Binder design against an Arthrobacter endonuclease domain-containing protein

The starting design is a 77-residue minibinder that lays its third and fourth helices against an endonuclease domain-containing protein from Arthrobacter, mainly along a helix near the start of the target chain. All structures and binding effects here are computed, and none has been tested experimentally.

Target sequence: MDRGAESLLETLARTYFRQAGITVEPQVYIDGVGYVDLLVEGRLIVELDGRHHGSWAQIKKDQRRNNVSVVRGYAVLRYHYDDVVHRPAQMVAEVLAVLARRPSA

Starting binder sequence: PKSRAEIERELRELVPELWDGMARYFRRNPPEDGEDREEREREFRDMVIDVAASMLGNGVSRELIKRELRRFIRRYQ

The two are predicted to dock like this:
């Protein structure tokens, strides 16, 4: 995904989360993980894949980041362009479902 | 559900500078050699409009839509 399209997708997801009353921080650095697209309520990582995401190298990198994030105690959700643009209510509902579980002690 | 033409008309009223902003972005970020330039520009515009349509269709306020699309355009100046 080019830089402009990536920025728009992040903006869209952030807008939907804020409308739902969800606290979200973009482009957060997490020690051991790196920069994540969105950090929700300080404990849920949301990664956003653009329309052309899916190269073999990208998939491998995504899996590694996901594993490291989970090991470090974060929940992780990953959404594609179509999820954010065409099914935002489902994305928000899933995020809310994760947030309804107790934060890790 | 609104037609594409209705959405575009509404966006032209709300953020008239959007089309010039998209055109400027595409001129500065041309597709790779061998790609269909017109098709790539069309796909880019469709994506931006899809994002805007998503906001309109999901209850995002007009003021917020205007602000976010203007911020997007300014990133490519």
């Amino acid at each position: 995904m080019d830089r402009g399209a990536e920025s728009l997708l992040e903006t869209l997801a952030r807008t939907y989360f804020r409308q739902a009353g969800i606290t979200v921080e973009p482009q957060v650095y997490i020690d051991g993980v790196g920069y994540v697209d969105l950090l929700v309520e300080g404990r849920l990582i949301v990664e956003l894949d653009g329309r052309h995401h899916g190269s073999w190298a990208q998939i491998k990198k995504d899996q590694r980041r996901n594993n490291v994030s989970v090991v470090r105690g974060y929940a992780v959700l990953r959404y594609h362009y179509d999820d954010v643009v065409h099914r935002p209510a489902q994305m928000v509902a899933e995020v809310l479902a994760v947030l309804a579980r107790r934060p890790s002690a | 559900p609104k037609s594409r033409a209705e959405i575009e008309r509404e966006l032209r009223e709300l953020v008239p500078e959007l089309w010039d902003g998209m055109a400027r972005y595409f001129r500065r970020n041309p597709p790779e050699d061998g790609e269909d330039r017109e098709e790539r520009e069309r796909e880019f515009r469709d994506m931006v409009i899809d994002v805007a349509a998503s906001m309109l269709g999901n209850g995002v306020s007009r003021e917020l839509i205007k602000r976010e699309l203007r911020r997007f355009i300014r990133r490519y100046q």

Binder V48, V51, M55 and F72 cover the target's L8 and L12, while binder S54 and N58 hydrogen-bond to target Y16. Each trial makes replacements in the parent sequence, meaning the best binder so far.

Trial 1. Does E63→A in helix 4 improve the modeled fit to the target?

Result: No, predicted binding is about unchanged. Neither side chain makes steady contact, which may explain the tolerance, although binder Y25 and F72 lose contacts with target D2 and G4, respectively. The parent stays.

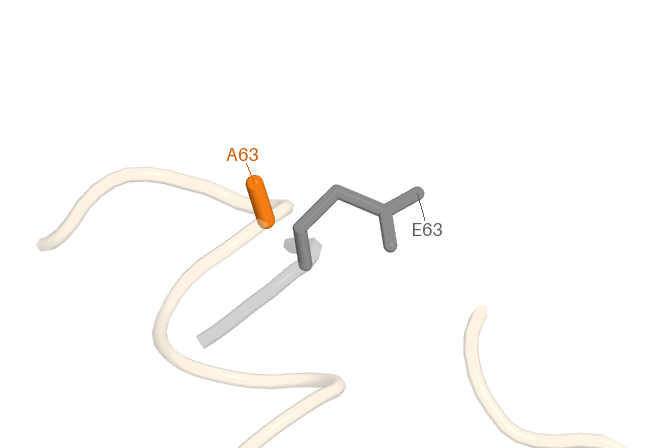
E63→A, with no target residue near enough to draw; close-ups show old side chains in gray, new ones in orange and target residues in blue. Dashes in these pictures mark polar contacts in a single prediction; some don't hold up in repeat predictions, and the text doesn't count them.

Trial 2. Do S54→F, G59→A and R71→Q undermine what the parent does well?

Result: Yes, predicted binding is far worse, with no reliable placement. The parent's S54 hydrogen-bonds to target Y16 and V85, its G59 backbone bonds to target Q19, and its R71 lies near target R14. Phenylalanine may crowd the site or alanine strain the loop, but neither is tested alone.

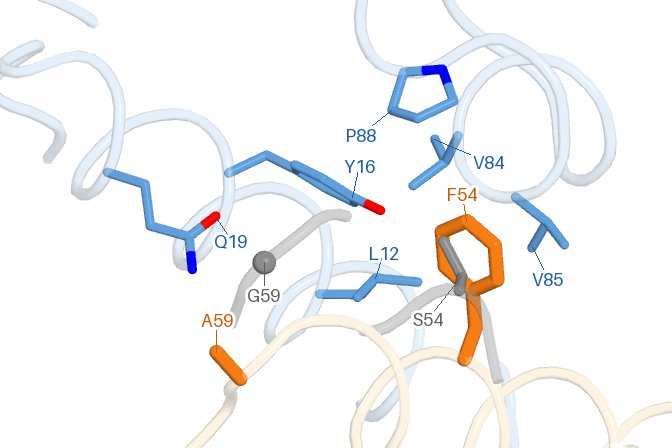
S54→F and G59→A beside target L12, Y16, Q19 and V85.

Trial 3. Does combining D50→M, S54→L and Y76→H retain, exceed or fall short of the parent's predicted binding?

Result: It exceeds it and becomes the parent sequence. In helix 3, L54 trades serine's hydrogen bonds for packing against target L12 and V85, while M50 only grazes target Y81. In helix 4, H76 bonds to target S7, where tyrosine bonded to G4. Better nonpolar coverage may help, though this trial cannot apportion credit.

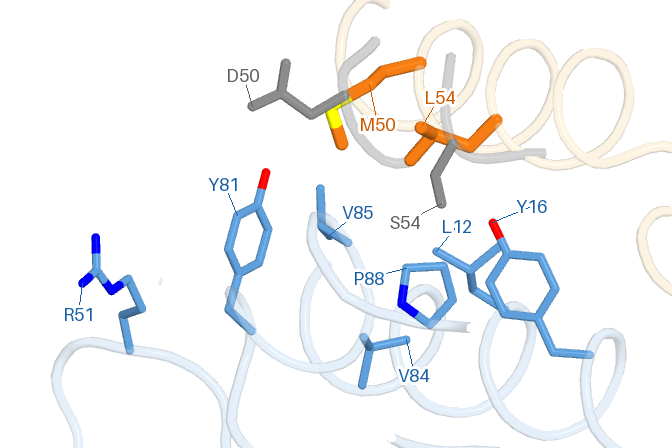
S54→L and D50→M near target L12, Y16, Y81 and V85.

Trial 4. Do M47→R, L54→V and R75→A improve complementarity?

Result: No, predicted binding worsens sharply, and no dependable arrangement emerges. Binder M47 had covered target M1, A5 and L8, and binder R75 had paired with target E10. Charge on a greasy patch, a shorter residue at 54 and a lost salt bridge could each contribute.

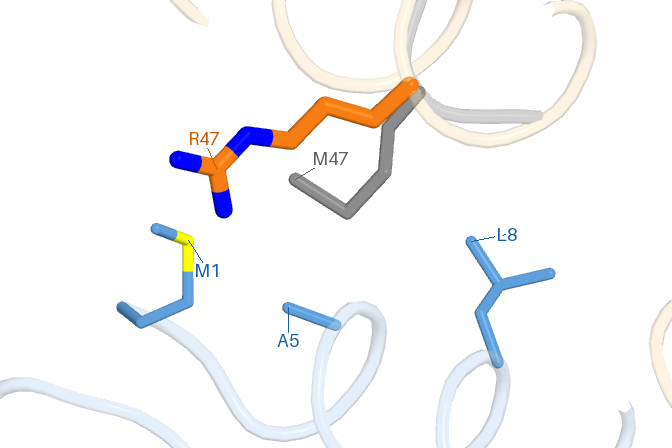
M47→R overlaid on the parent's pose, with target M1, A5 and L8.

Trial 5. Does the reversion L54→S undermine the parent's interface?

Result: Yes, predicted binding weakens. Serine regains its hydrogen bonds to target Y16 and V85 but gives up leucine's packing on target L12. This isolates position 54 and suggests that filling the nonpolar space is worth more than those bonds.

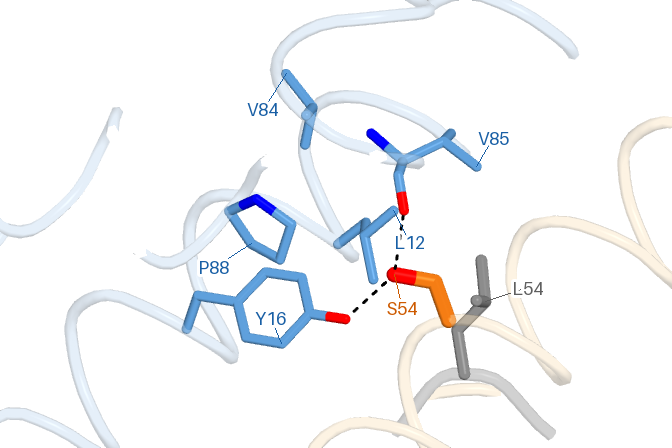
L54→S among target L12, Y16 and V85.

Trial 6. Does M47→I in helix 3 retain, exceed or fall short of the parent's modeled binding?

Result: It falls short. Methionine spreads across target M1, A5 and L8, whereas isoleucine just brushes L8. Both are hydrophobic, so reach and flexibility probably make the difference.

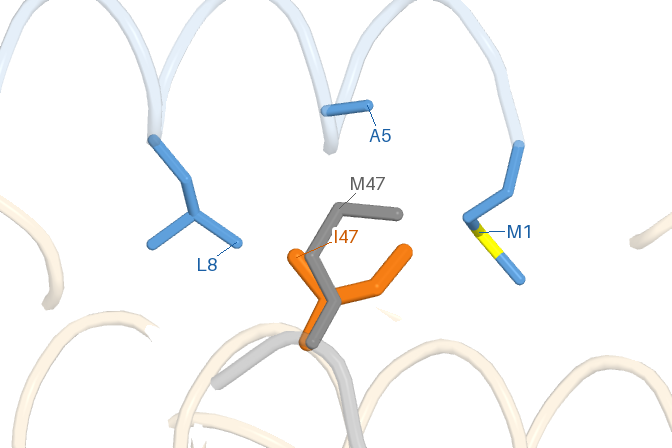
M47→I beside target M1, A5 and L8.

Trial 7. Does E68→Y in helix 4 improve the fit?

Result: No, predicted binding is much worse, and the model cannot place the binder with confidence. Glutamate forms salt bridges with target R14 and R18 and rests against T15. Tyrosine removes that charge and adds bulk, and either could be costly.

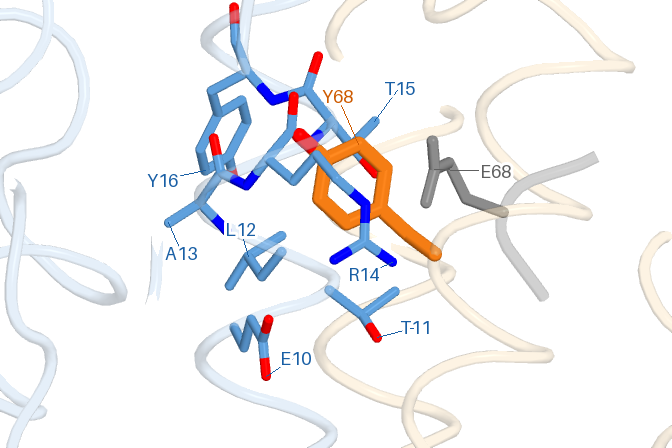
E68→Y overlaid on the parent's pose, near target T11, R14 and T15.

Trial 8. Does V60→N, in the loop between helices 3 and 4, undermine the parent's binding?

Result: Yes, severely in the prediction, leaving the binder's position uncertain. Valine nestles against target T15 and Y16, where a polar amide probably sheds water without adequate compensation.

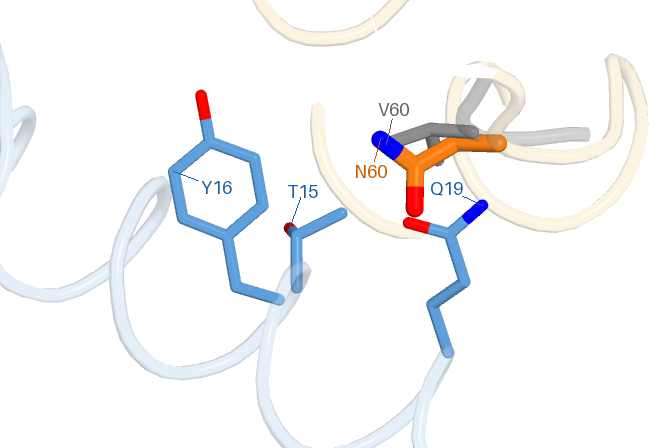
V60→N overlaid on the parent's pose, with target T15, Y16 and Q19.

Trial 9. With R40→N, L54→I and R75→K, is predicted binding retained, exceeded or reduced?

Result: It is greatly reduced, with no convincing complex. The binder's R40 and R75 had formed salt bridges with target D2 and E10, respectively. Asparagine loses the charge, lysine shortens the reach, and isoleucine reshapes the side chain facing target L12 and V85. Their effects cannot be separated.

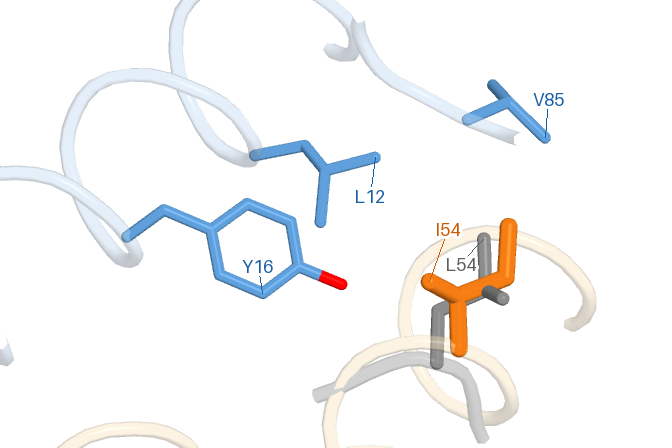
L54→I beside target L12, Y16 and V85.

Trial 10. Does M50→P improve complementarity?

Result: No, predicted binding worsens. Both residues only skim target Y81, but the binder shifts, and its M47 and V48 leave target L8. Proline likely distorts helix 3, displacing neighbors that matter more.

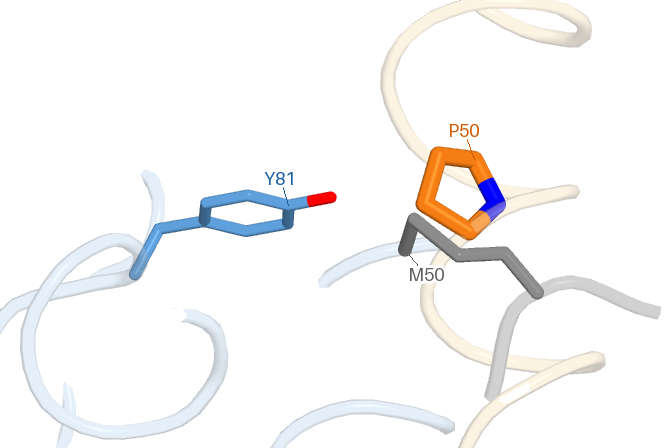
M50→P near target Y81.

Trial 11. Does V60→L undermine the parent's fit?

Result: Yes, modeled binding declines. Leucine keeps target T15 but exchanges Y16 for Q19. Binder G59 also loses its bond to Q19, and binder L54 its packing on target V85. With asparagine also disfavored, this loop position seems to need a compact nonpolar residue.

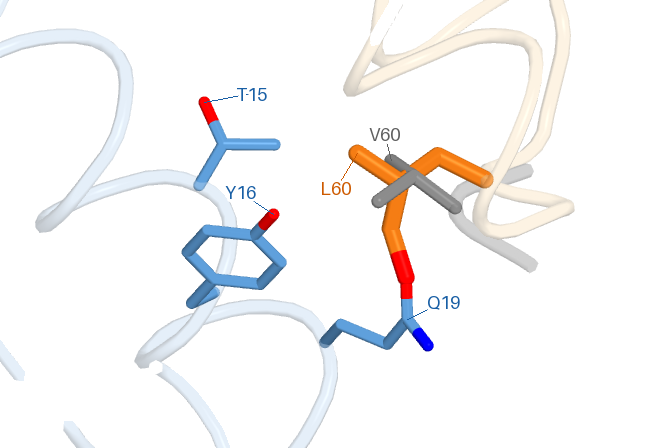
V60→L among target T15, Y16 and Q19.

Trial 12. Does combining M47→W, E68→D and F72→G retain, exceed or fall short of the parent's predicted binding?

Result: It falls far short, yielding no trustworthy pose. Tryptophan may crowd target A5 and L8, aspartate may not reach the target arginines, and glycine removes the ring covering target S7 and L8. Any of these could be responsible.

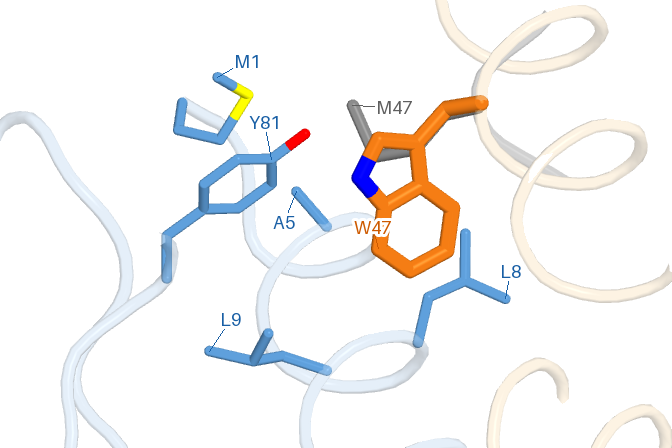
M47→W overlaid on the parent's pose, near target M1, A5, L8 and Y81.

Trial 13. Do V48→L, V51→T and M55→P improve the interface?

Result: No, predicted binding deteriorates greatly, and no clear docking remains. The original helix 3 residues together cover target L8, L12 and T15. Added bulk, a hydroxyl and a helix-breaking proline are all plausible causes.

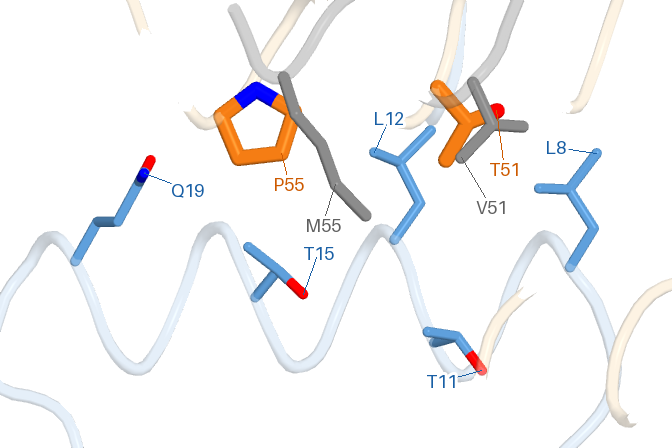
M55→P and V51→T facing target L8, L12 and T15.

Trial 14. Does L54→V alone undermine the parent's binding?

Result: Yes, the predicted loss is large, with no reliable placement. Valine branches close to the backbone and probably cannot span target L12 and V85 as leucine does. Serine is also short but offers hydrogen bonds, perhaps explaining its milder penalty.

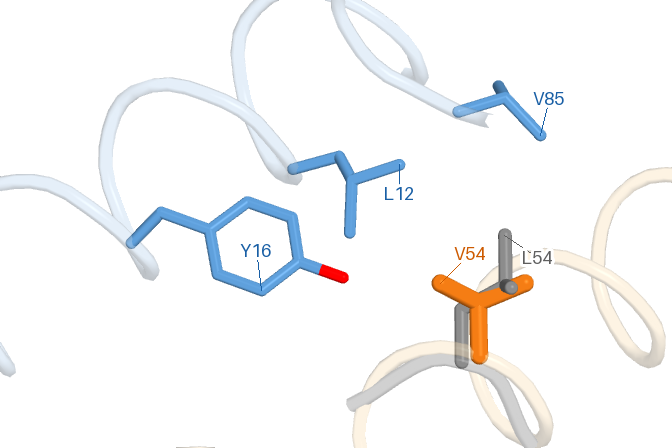
L54→V beside target L12, Y16 and V85.

Trial 15. With M47→S, L54→I and E68→R, is modeled binding retained, exceeded or reduced?

Result: It is sharply reduced, and the complex is uncertain. Serine likely uncovers target A5 and L8, isoleucine changes the shape offered to target L12, and arginine would repel target R14 and R18. No single cause is established.

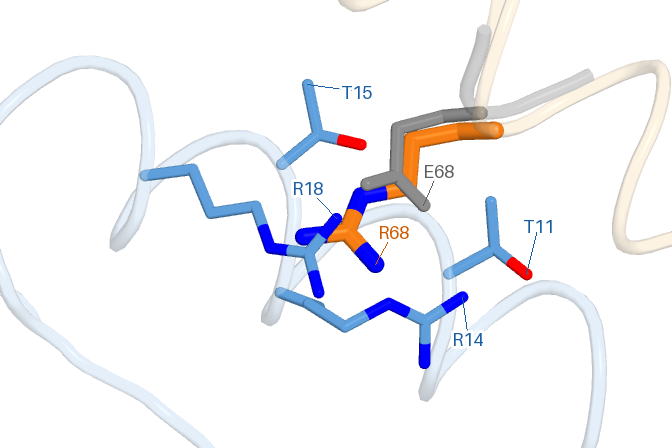
E68→R overlaid on the parent's pose, near target R14, T15 and R18.

Trial 16. Does N58→Q in helix 3 improve complementarity?

Result: No, predicted binding worsens. Glutamine still leans on target Y16 and gains a backbone hydrogen bond to target Q19, but loses asparagine's bond to Y16. The extra carbon probably misplaces the amide.

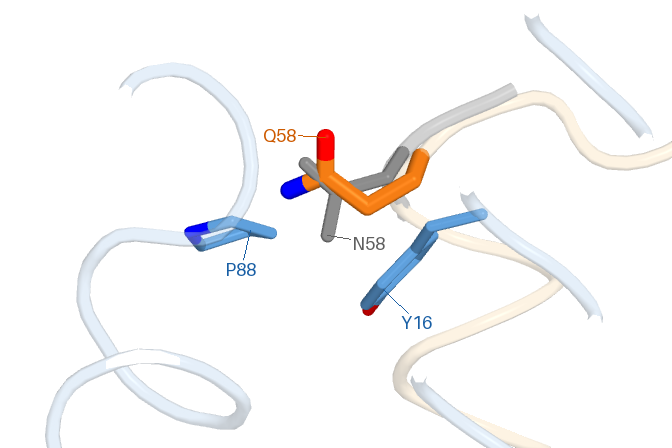
N58→Q near target Y16 and P88.

Trial 17. Do L64→H, F72→N and H76→T in helix 4 undermine the parent's interface?

Result: Yes, predicted binding is far weaker. N72 adds hydrogen bonds to target S7, L8 and T11. However, H64 largely abandons leucine's packing on target T15, R18 and Q19, and T76 loses histidine's bond to S7. The new bonds apparently cannot offset the combined losses.

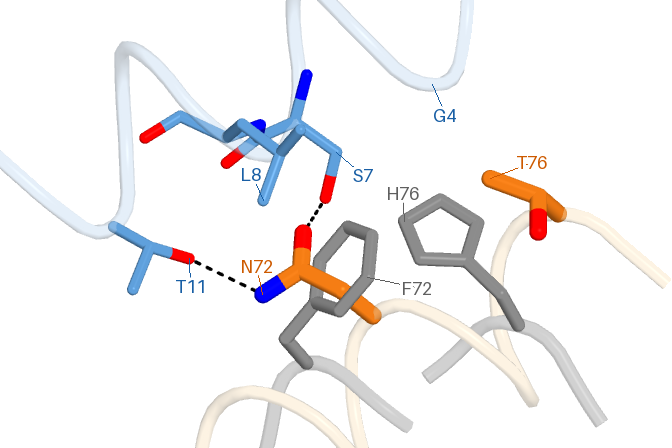
F72→N and H76→T beside target G4, S7, L8 and T11.

Trial 18. Does R67→E in helix 4 retain, exceed or fall short of the parent's predicted binding?

Result: It exceeds it by a wide margin and is carried forward. Arginine makes no steady contact, whereas glutamate forms a salt bridge with target R18, probably complementing a positive patch alongside binder E68. Binder F44 also gains packing on target L8.

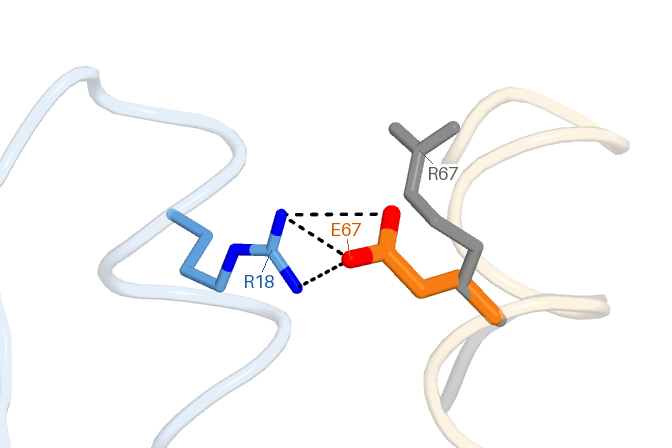
R67→E beside target R18.

The best design carries D50→M, S54→L, R67→E and Y76→H. It has a confidently modeled interface and is predicted to bind far better than the start.

Final binder sequence: PKSRAEIERELRELVPELWDGMARYFRRNPPEDGEDREEREREFRDMVIMVAALMLGNGVSRELIKEELRRFIRRHQ

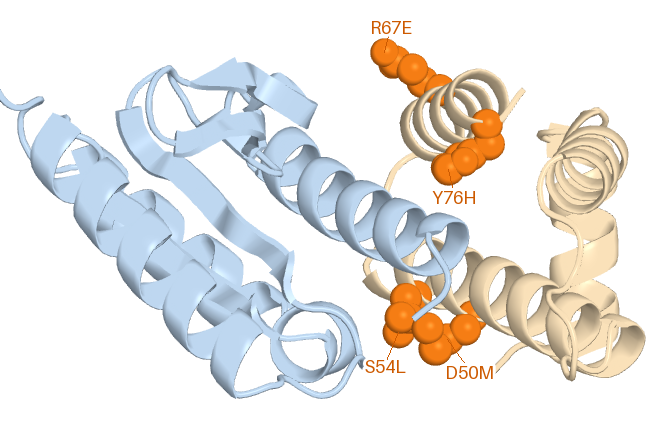
The final complex, with the target pale blue, the binder pale orange and side chains that differ from the start as orange spheres.

The predictions favor a nonpolar core over the target's L8, L12, T15 and V85, supplied by binder F44, M47, V48, V51, L54, M55, V60, L64 and F72. Shape matters: flexible methionine suits 47, leucine suits 54, and compact valine suits 60.

Around that core, they favor glutamates at binder 67 and 68 facing target R14 and R18, and asparagine at 58 bonding to target Y16. Binder R40, R75 and H76 meet target D2, E10 and S7, respectively, though none is tested alone. The predictions argue against proline within helix 3, isoleucine at 47, valine at 54, larger or polar residues at 60, and giving up core packing or salt bridges for extra hydrogen bonds or bulk.